# Minibinder substitutions against the lasso peptide biosynthesis B2 protein of Pseudoxanthomonas winnipegensis

Target sequence: MSGYQLREHLSFCLIDGRPFFLDARADRYFRLCNEMEHLFLSLLNDPSDSHAGRVLVECGVLNDAEDGLPCTAQAELTSFSVLEMPSMEQRHGALLFFEVAAIVHQTKRRLNKYGLEPTLRWCVACSANRSSTQDAAVQLDMARWSGAFLKTRKYVATPTRCLLDSLAMMKFLGRRGLYPKLVFGVTGEPFTAHCWLQAGQTLLNDNVGNTRAYTPIKVV

Starting binder sequence: MRRERTEDAIDKNGNPVTVTIIEYTPDPERYPNTTVYKVYINGKFIAEYIEPDTGRPLRPEDVV

In silico complex, binder last:
């Protein structure tokens, strides 16, 4: 069976029945004109629509594939946030500050030099040994170290950015054997984007209310 | 604030095209740091993009 898949590094989601896309190679979110939107939706409903498929391959959204259909990302519904919990943080040493500062600056340099996709791979390089985020001890460690990162981050003299800070926290936690999910999300009206870290139902670096407006488009 | 620029470019087939990029912030009170780019090629609307978190602007070569 002939099929179509999204171009490499492309993700999509549906918001009120309309498709939105993320190109992780270009680090750009986009949506298409109404005609192309309609063709994409037609193909999702009828995978044998070869006209829609060919047009979308020509415009660079799809590739020919032996089978398959584009799939949306799934993220667990969140109910808790480290930001909304009572402080469980203990003392902060100068070594923690230097570690966080180094990671933030390294992440910023890599992001500027190599872009999103190679930097993301660098941040998750140790994730081959990912443990389940369902373990209560792991969840507690996740919350403690996320809080430590957030408090320490305030003293680093680099402007905060959701992508930079999420990648830096992901690297920081990975050094401690903790492997959260990075979620990229988008809203349709207004057209905006955001990203954050979560461990199961717990947000690590954002509030529950802030993230609920966003539809997940990619999970790493 | 809305800005518009038009530049000549070469598409993927080697044909000359005119690229118009309109950039604006859709809700500056709620999302002051969000920039959206509307892209037209030869006067035809093609796509709309969000500026990446790194602040790198959209160029005509990115969309052709």
């Amino acid at each position: 069976m002939s099929g179509y898949q999204l171009r490499e590094h492309l993700s999509f989601c549906l918001i009120d029945g309309r498709p939105f896309f993320l190109d992780a190679r270009a680090d750009r979110y986009f949506r298409l004109c109404n005609e192309m939107e309609h063709l994409f939706l037609s193909l999702l409903n009828d995978p044998s629509d070869s006209h829609a498929g060919r047009v979308l391959v020509e415009c660079g959204v799809l590739n020919d594939a032996e089978d398959g259909l584009p799939c949306t990302a799934q993220a667990e519904l969140t109910s808790f946030s480290v930001l909304e919990m009572p402080s469980m943080e203990q003392r902060h040493g100068a070594l923690l500050f230097f570690e966080v500062a180094a990671i933030v600056h390294q992440t910023k340099r890599r992001l500027n030099k190599y872009g999103l996709e190679p930097t993301l791979r660098w941040c998750v390089a140790c994730s081959a040994n990912r443990s389940s985020t369902q373990d209560a001890a792991v969840q507690l460690d996740m919350a403690r170290w996320s809080g430590a990162f957030l408090k320490t981050r305030k003293y680093v003299a680099t402007p905060t950015r959701c992508l930079l800070d999420s990648l830096a926290m992901m690297k920081f936690l990975g050094r401690r054997g903790l492997y959260p999910k990075l979620v990229f999300g988008v809203t349709g009206e207004p057209f905006t984007a955001h990203c954050w870290l979560q461990a199961g139902q717990t947000l690590l670096n954002d509030n529950v209310g802030n993230t609920r407006a966003y539809t997940p488009i990619k999970v790493v | 604030m809305r800005r518009e620029r038009t530049e000549d470019a070469i598409d993927k087939n080697g044909n000359p095209v005119t690229v118009t990029i309109i950039e604006y912030t859709p809700d500056p009170e709620r999302y002051p740091n969000t920039t959206v780019y509307k892209v037209y090629i030869n006067g035809k609307f093609i796509a709309e993009y969000i500026e990446p978190d790194t602040g790198r602007p959209l160029r005509p070569e990115d969309v052709v």

All structures and binding outcomes here were computed predictions, and none was measured in an assay.

## P26S

P26S, in a binder loop, was predicted to strongly disfavor binding relative to the starting design. The proline ring had rested against target P190, whereas serine made no lasting contact. The pose shifted, with binder D27 and Y31 also leaving P190 and binder K12 losing its hydrogen bond to the backbone of target E58. New contacts with target F191 and M36 did not compensate. The rigid, nonpolar proline probably helped seat the loop, and the starting design remained the current lead.

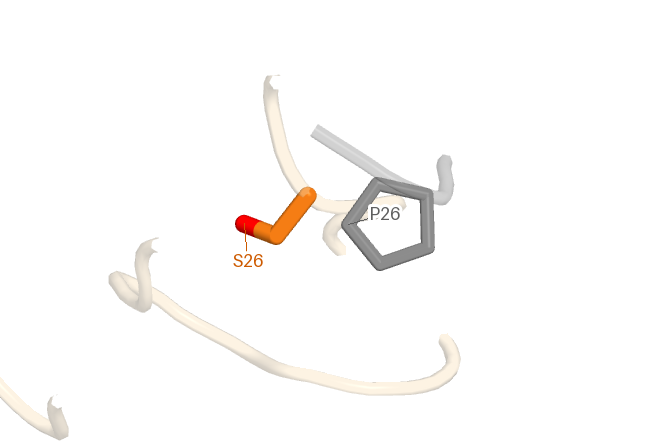
Close-up of P26S with the old binder laid onto the new pose, the old side chain in gray and the new in orange; target residues, blue in the close-ups, are too distant to be drawn here. These views use one predicted model apiece and draw its polar contacts as dashes; the discussion ignores those that don't recur across predictions.

## D53P

Predicted affinity following D53P decreased, with the current lead as reference. The loop aspartate had touched target L163 and hydrogen-bonded to its backbone. Proline lay against target D27, R28, Y29 and L116 instead, while contacts with target P190, R31 and L111 were lost elsewhere. Proline restricts the backbone and may have forced a less suitable loop shape. D53 was kept.

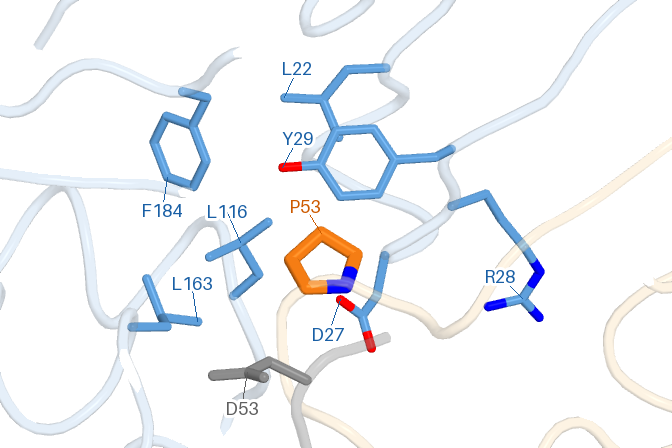
Close-up of D53P with target residues including D27, R28, Y29, L116 and L163.

## L58F

Modelled affinity after L58F was reduced. Both leucine and phenylalanine at this loop position leaned on target R28, and the variant even added a salt bridge between binder D53 and target R161. The contacts did not explain the decline, though the larger, flat ring may have fitted less well beside the arginine. L58 stayed.

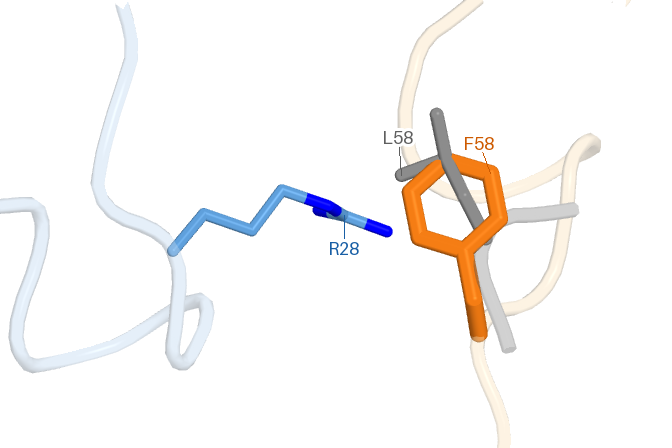
Close-up of L58F with target R28.

## Y49F

Y49F, in the binder's fourth strand, had a roughly neutral predicted influence on binding. Phenylalanine sat against target R28 and F30 just as tyrosine had, suggesting that the ring made these contacts and the hydroxyl added little. With no clear gain, the current lead kept Y49.

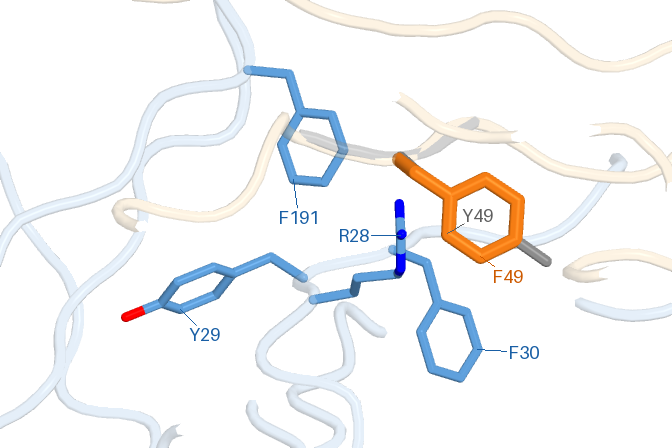
Close-up of Y49F with target R28, Y29, F30 and F191.

## I50A

Computed affinity increased following I50A, also in the fourth strand. Isoleucine had made a backbone-to-backbone hydrogen bond with target Y29 and touched target Y29, F191, T192 and A193. Alanine preserved the hydrogen bond, but its side chain reached only F191.

The neighboring binder residues rearranged. P52 moved from target D27 onto target Y29 and A193, and E51 formed a salt bridge with target R28, while D53 and T54 no longer lay against target L163 and L111. Trimming the branched side chain plausibly let P52 settle on surface that isoleucine had occupied. I50A became the current lead.

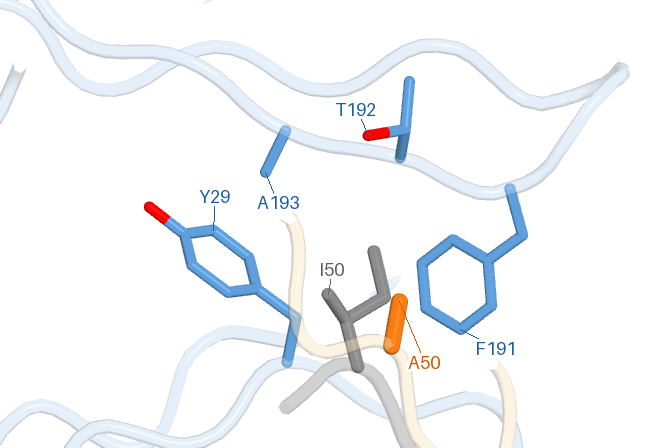
Close-up of I50A with target Y29, F191, T192 and A193.

## L58F on the I50A background

Predicted affinity after L58F was sharply reduced on this background. Phenylalanine again maintained contact with target R28, and binder D62 gained a close contact with that arginine, but the hydrogen bond from the backbone of binder R56 to R28 disappeared. As in the earlier variant, the ring may have been an awkward fit beside R28, this time disturbing a neighbor's bond. The substitution was not carried forward.

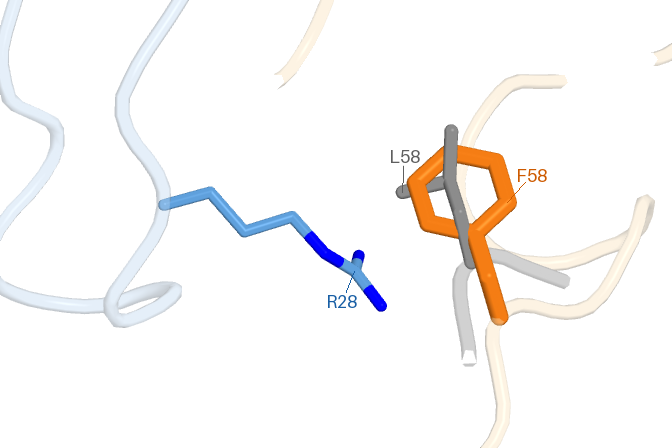
Close-up of L58F on the I50A background with target R28.

## Y31A

Y31A, in a binder loop, was predicted to disfavor binding. Tyrosine had spanned target P190 and T192, but alanine reached only T192. Elsewhere, binder R56 lost its salt bridge with target D27 and its backbone hydrogen bond to target R28. An aromatic ring offers a broad face for a proline to stack against, and removing it may have loosened the wider interface. Y31 was retained.

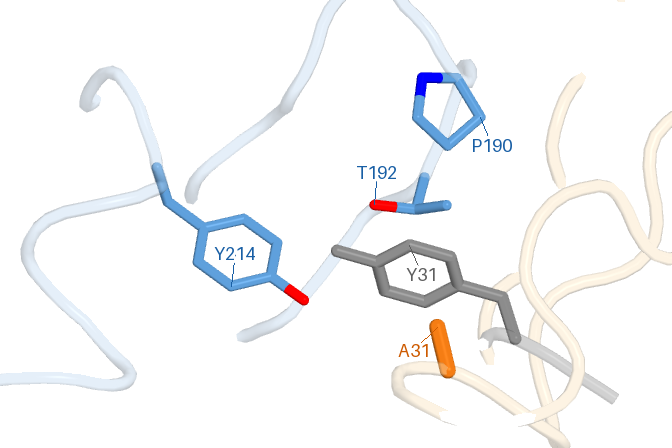
Close-up of Y31A with target P190, T192 and Y214.

## Y49H

Modelled affinity fell steeply following Y49H, compared with the current lead. Histidine still touched target F30 but no longer target R28, and the backbone of binder R56 lost its hydrogen bond to R28 as well. Since phenylalanine had been tolerated in the starting design, this position appeared to need a six-membered aromatic ring to cover both target residues, with the smaller, more polar imidazole falling short. Y49 stayed.

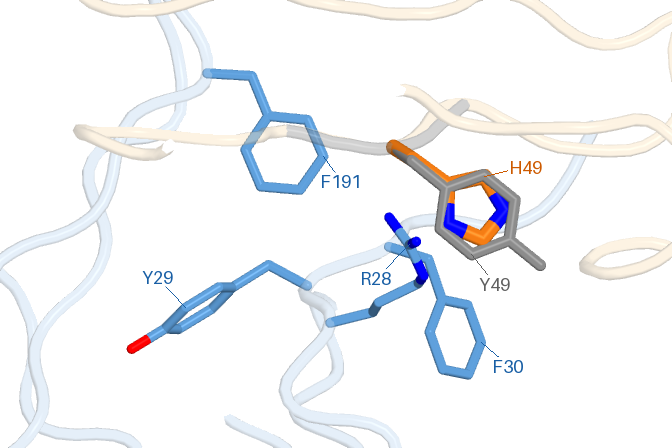
Close-up of Y49H with target R28, Y29, F30 and F191.

## R56E

Predicted affinity after R56E was greatly reduced. In the current lead, this loop arginine formed a salt bridge with target D27, hydrogen-bonded to the backbone of target A26 and D27, and lay along target D27 and R28. Its own backbone also bonded to R28, although the two positive side chains were close together.

With glutamate, the complex could not be modelled reliably, so no new contacts could be assigned. The likely cause was the loss of arginine's polar network, since glutamate can neither donate those side-chain hydrogen bonds nor pair with an aspartate. R56 was kept.

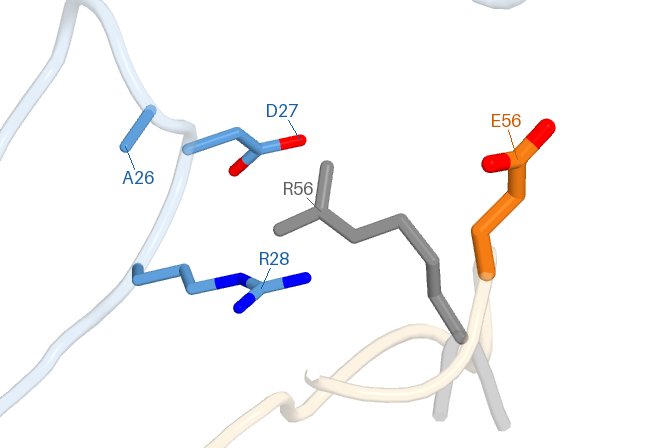
Close-up of R56E with target A26, D27 and R28.

## F45Y

F45Y, in the fourth strand, was predicted to favor binding. Both rings rested on target C33, and no new interaction appeared to account for the gain. The added hydroxyl may have suited a partly exposed position, but the contacts gave no evidence for this. The current lead now carried F45Y+I50A.

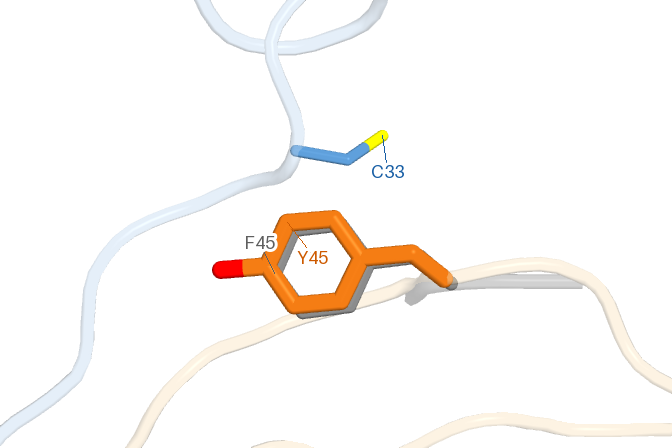
Close-up of F45Y with target C33.

## E51D

Computed affinity increased following E51D, with F45Y+I50A as reference. Glutamate at this fourth-strand position had formed a salt bridge with target R28, whereas the shorter aspartate had no persistent target contact. The contacts alone therefore did not explain the improvement. Because binder D62 also paired with R28, the bridge from position 51 may have been dispensable. F45Y+I50A+E51D became the current lead.

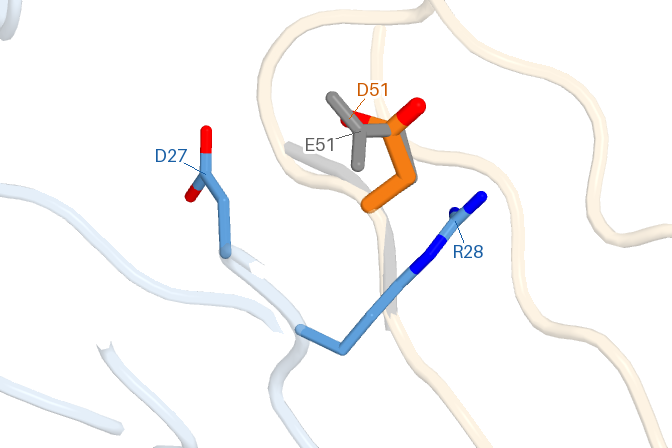
Close-up of E51D with target D27 and R28.

## R56L

Modelled affinity after R56L was much reduced. Leucine still touched target D27, and its backbone kept the hydrogen bond to target R28. Gone were the salt bridge with D27, the hydrogen bonds to the backbone of target A26 and D27, and the side-chain packing with R28. Nonpolar bulk apparently could not stand in for the guanidinium group, even though it removed the like charge beside R28. R56 remained.

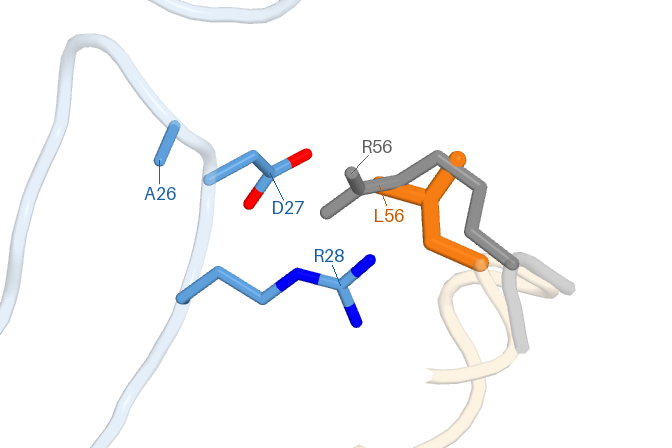
Close-up of R56L with target A26, D27 and R28.

## Y31T

Y31T was predicted to strongly disfavor binding. Threonine held neither of tyrosine's contacts with target P190 and T192, and binder K12 lost its hydrogen bond to the backbone of target E58. Together with Y31A, this suggested that small side chains could not span the patch covered by the aromatic ring. The current lead kept Y31.

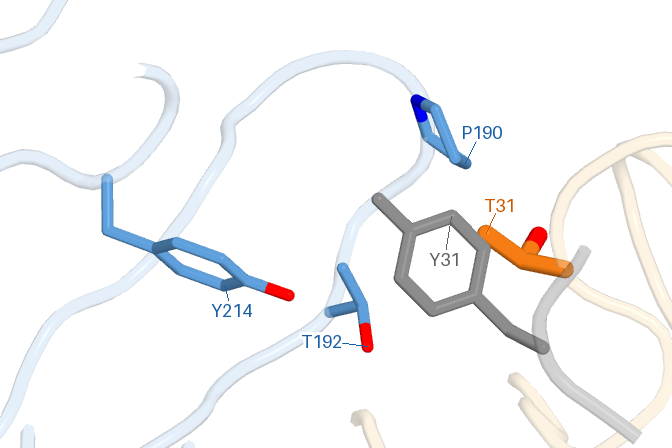
Close-up of Y31T with target P190, T192 and Y214.

## R56D

Predicted affinity decreased following R56D, relative to the current lead. The short aspartate made no stable target contact, giving up the arginine's interactions with target A26, D27 and R28. The decline was milder than with glutamate or leucine, a difference the contacts did not explain. As both acidic and neutral replacements fared poorly, the loss of arginine's bonds was a better shared explanation than repulsion from target D27 alone. R56 was retained.

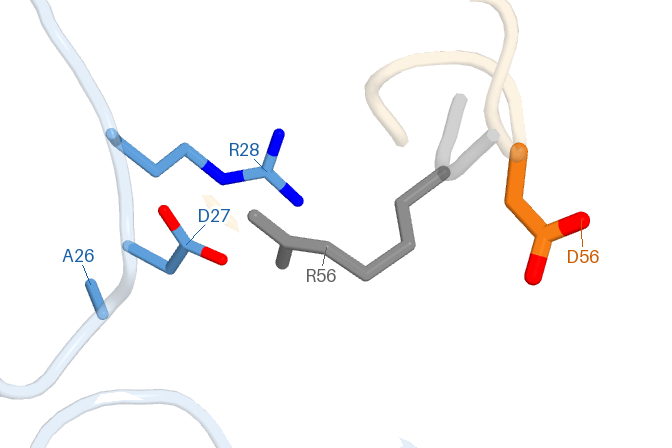
Close-up of R56D with target A26, D27 and R28.

## D62T

Computed affinity after D62T was sharply reduced. This aspartate, in the loop near the binder's C-terminus, had formed a salt bridge with target R28, which the uncharged threonine only grazed. The negative charge probably secured the binder's tail and may have offset the closeness of binder R56 to target R28. D62 stayed.

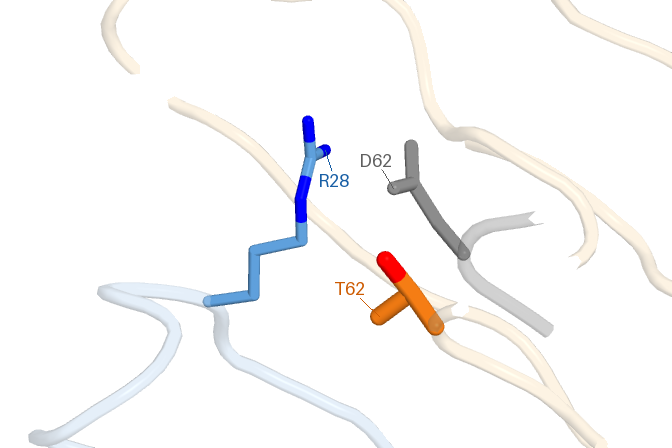
Close-up of D62T with target R28.

## D53G

D53G had an essentially neutral predicted influence on binding. In the current lead, the aspartate only brushed target R161 and C162, and glycine made no lasting contact. Binder K12 lost its hydrogen bond to the backbone of target E58 at no evident cost. The side chain at position 53 seemed to contribute little here, consistent with the earlier proline penalty arising from backbone restriction. The substitution was not adopted.

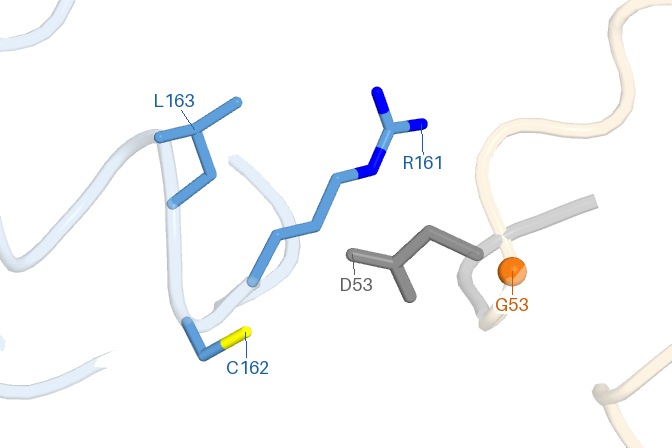
Close-up of D53G with target R161, C162 and L163.

## Final design

The best design overall was F45Y+I50A+E51D. It was predicted to bind far better than the starting design, and its interface was modelled with confidence.

Final binder sequence: MRRERTEDAIDKNGNPVTVTIIEYTPDPERYPNTTVYKVYINGKYIAEYADPDTGRPLRPEDVV

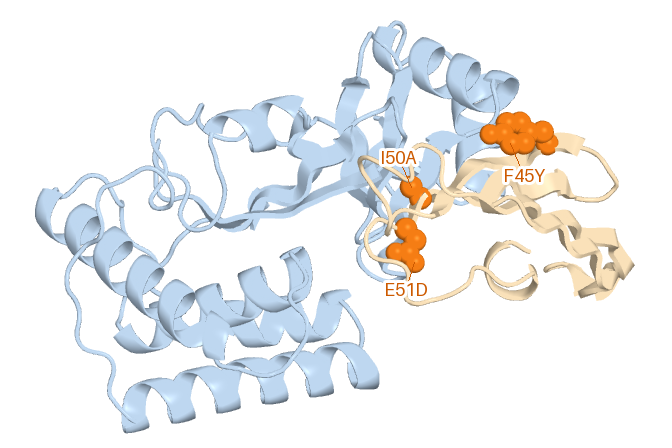
The whole final complex, with the target in pale blue, the binder in pale orange and the side chains that differ from the start as orange spheres.

## What the predictions favored

The favored design laid the binder's fourth strand along the target, with backbone hydrogen bonds from binder I46, E48 and A50 to target C33, R31 and Y29, respectively. On this strand, the predictions preferred tyrosine to phenylalanine at 45, and tyrosine or phenylalanine to histidine at 49, against target R28 and F30. They favored alanine over isoleucine at 50, apparently leaving room for binder P52, and aspartate over glutamate at 51 despite the lost salt bridge.

Around target A26, D27 and R28, the predictions favored arginine at binder position 56, leucine at 58 and aspartate at 62. At target P190 and T192, they favored proline at binder position 26 and the large aromatic ring of tyrosine at 31.

The changes to avoid, by these predictions, were serine at binder position 26, small side chains at 31, histidine at 49, proline at 53, acidic residues or leucine at 56, phenylalanine at 58 and loss of the negative charge at 62.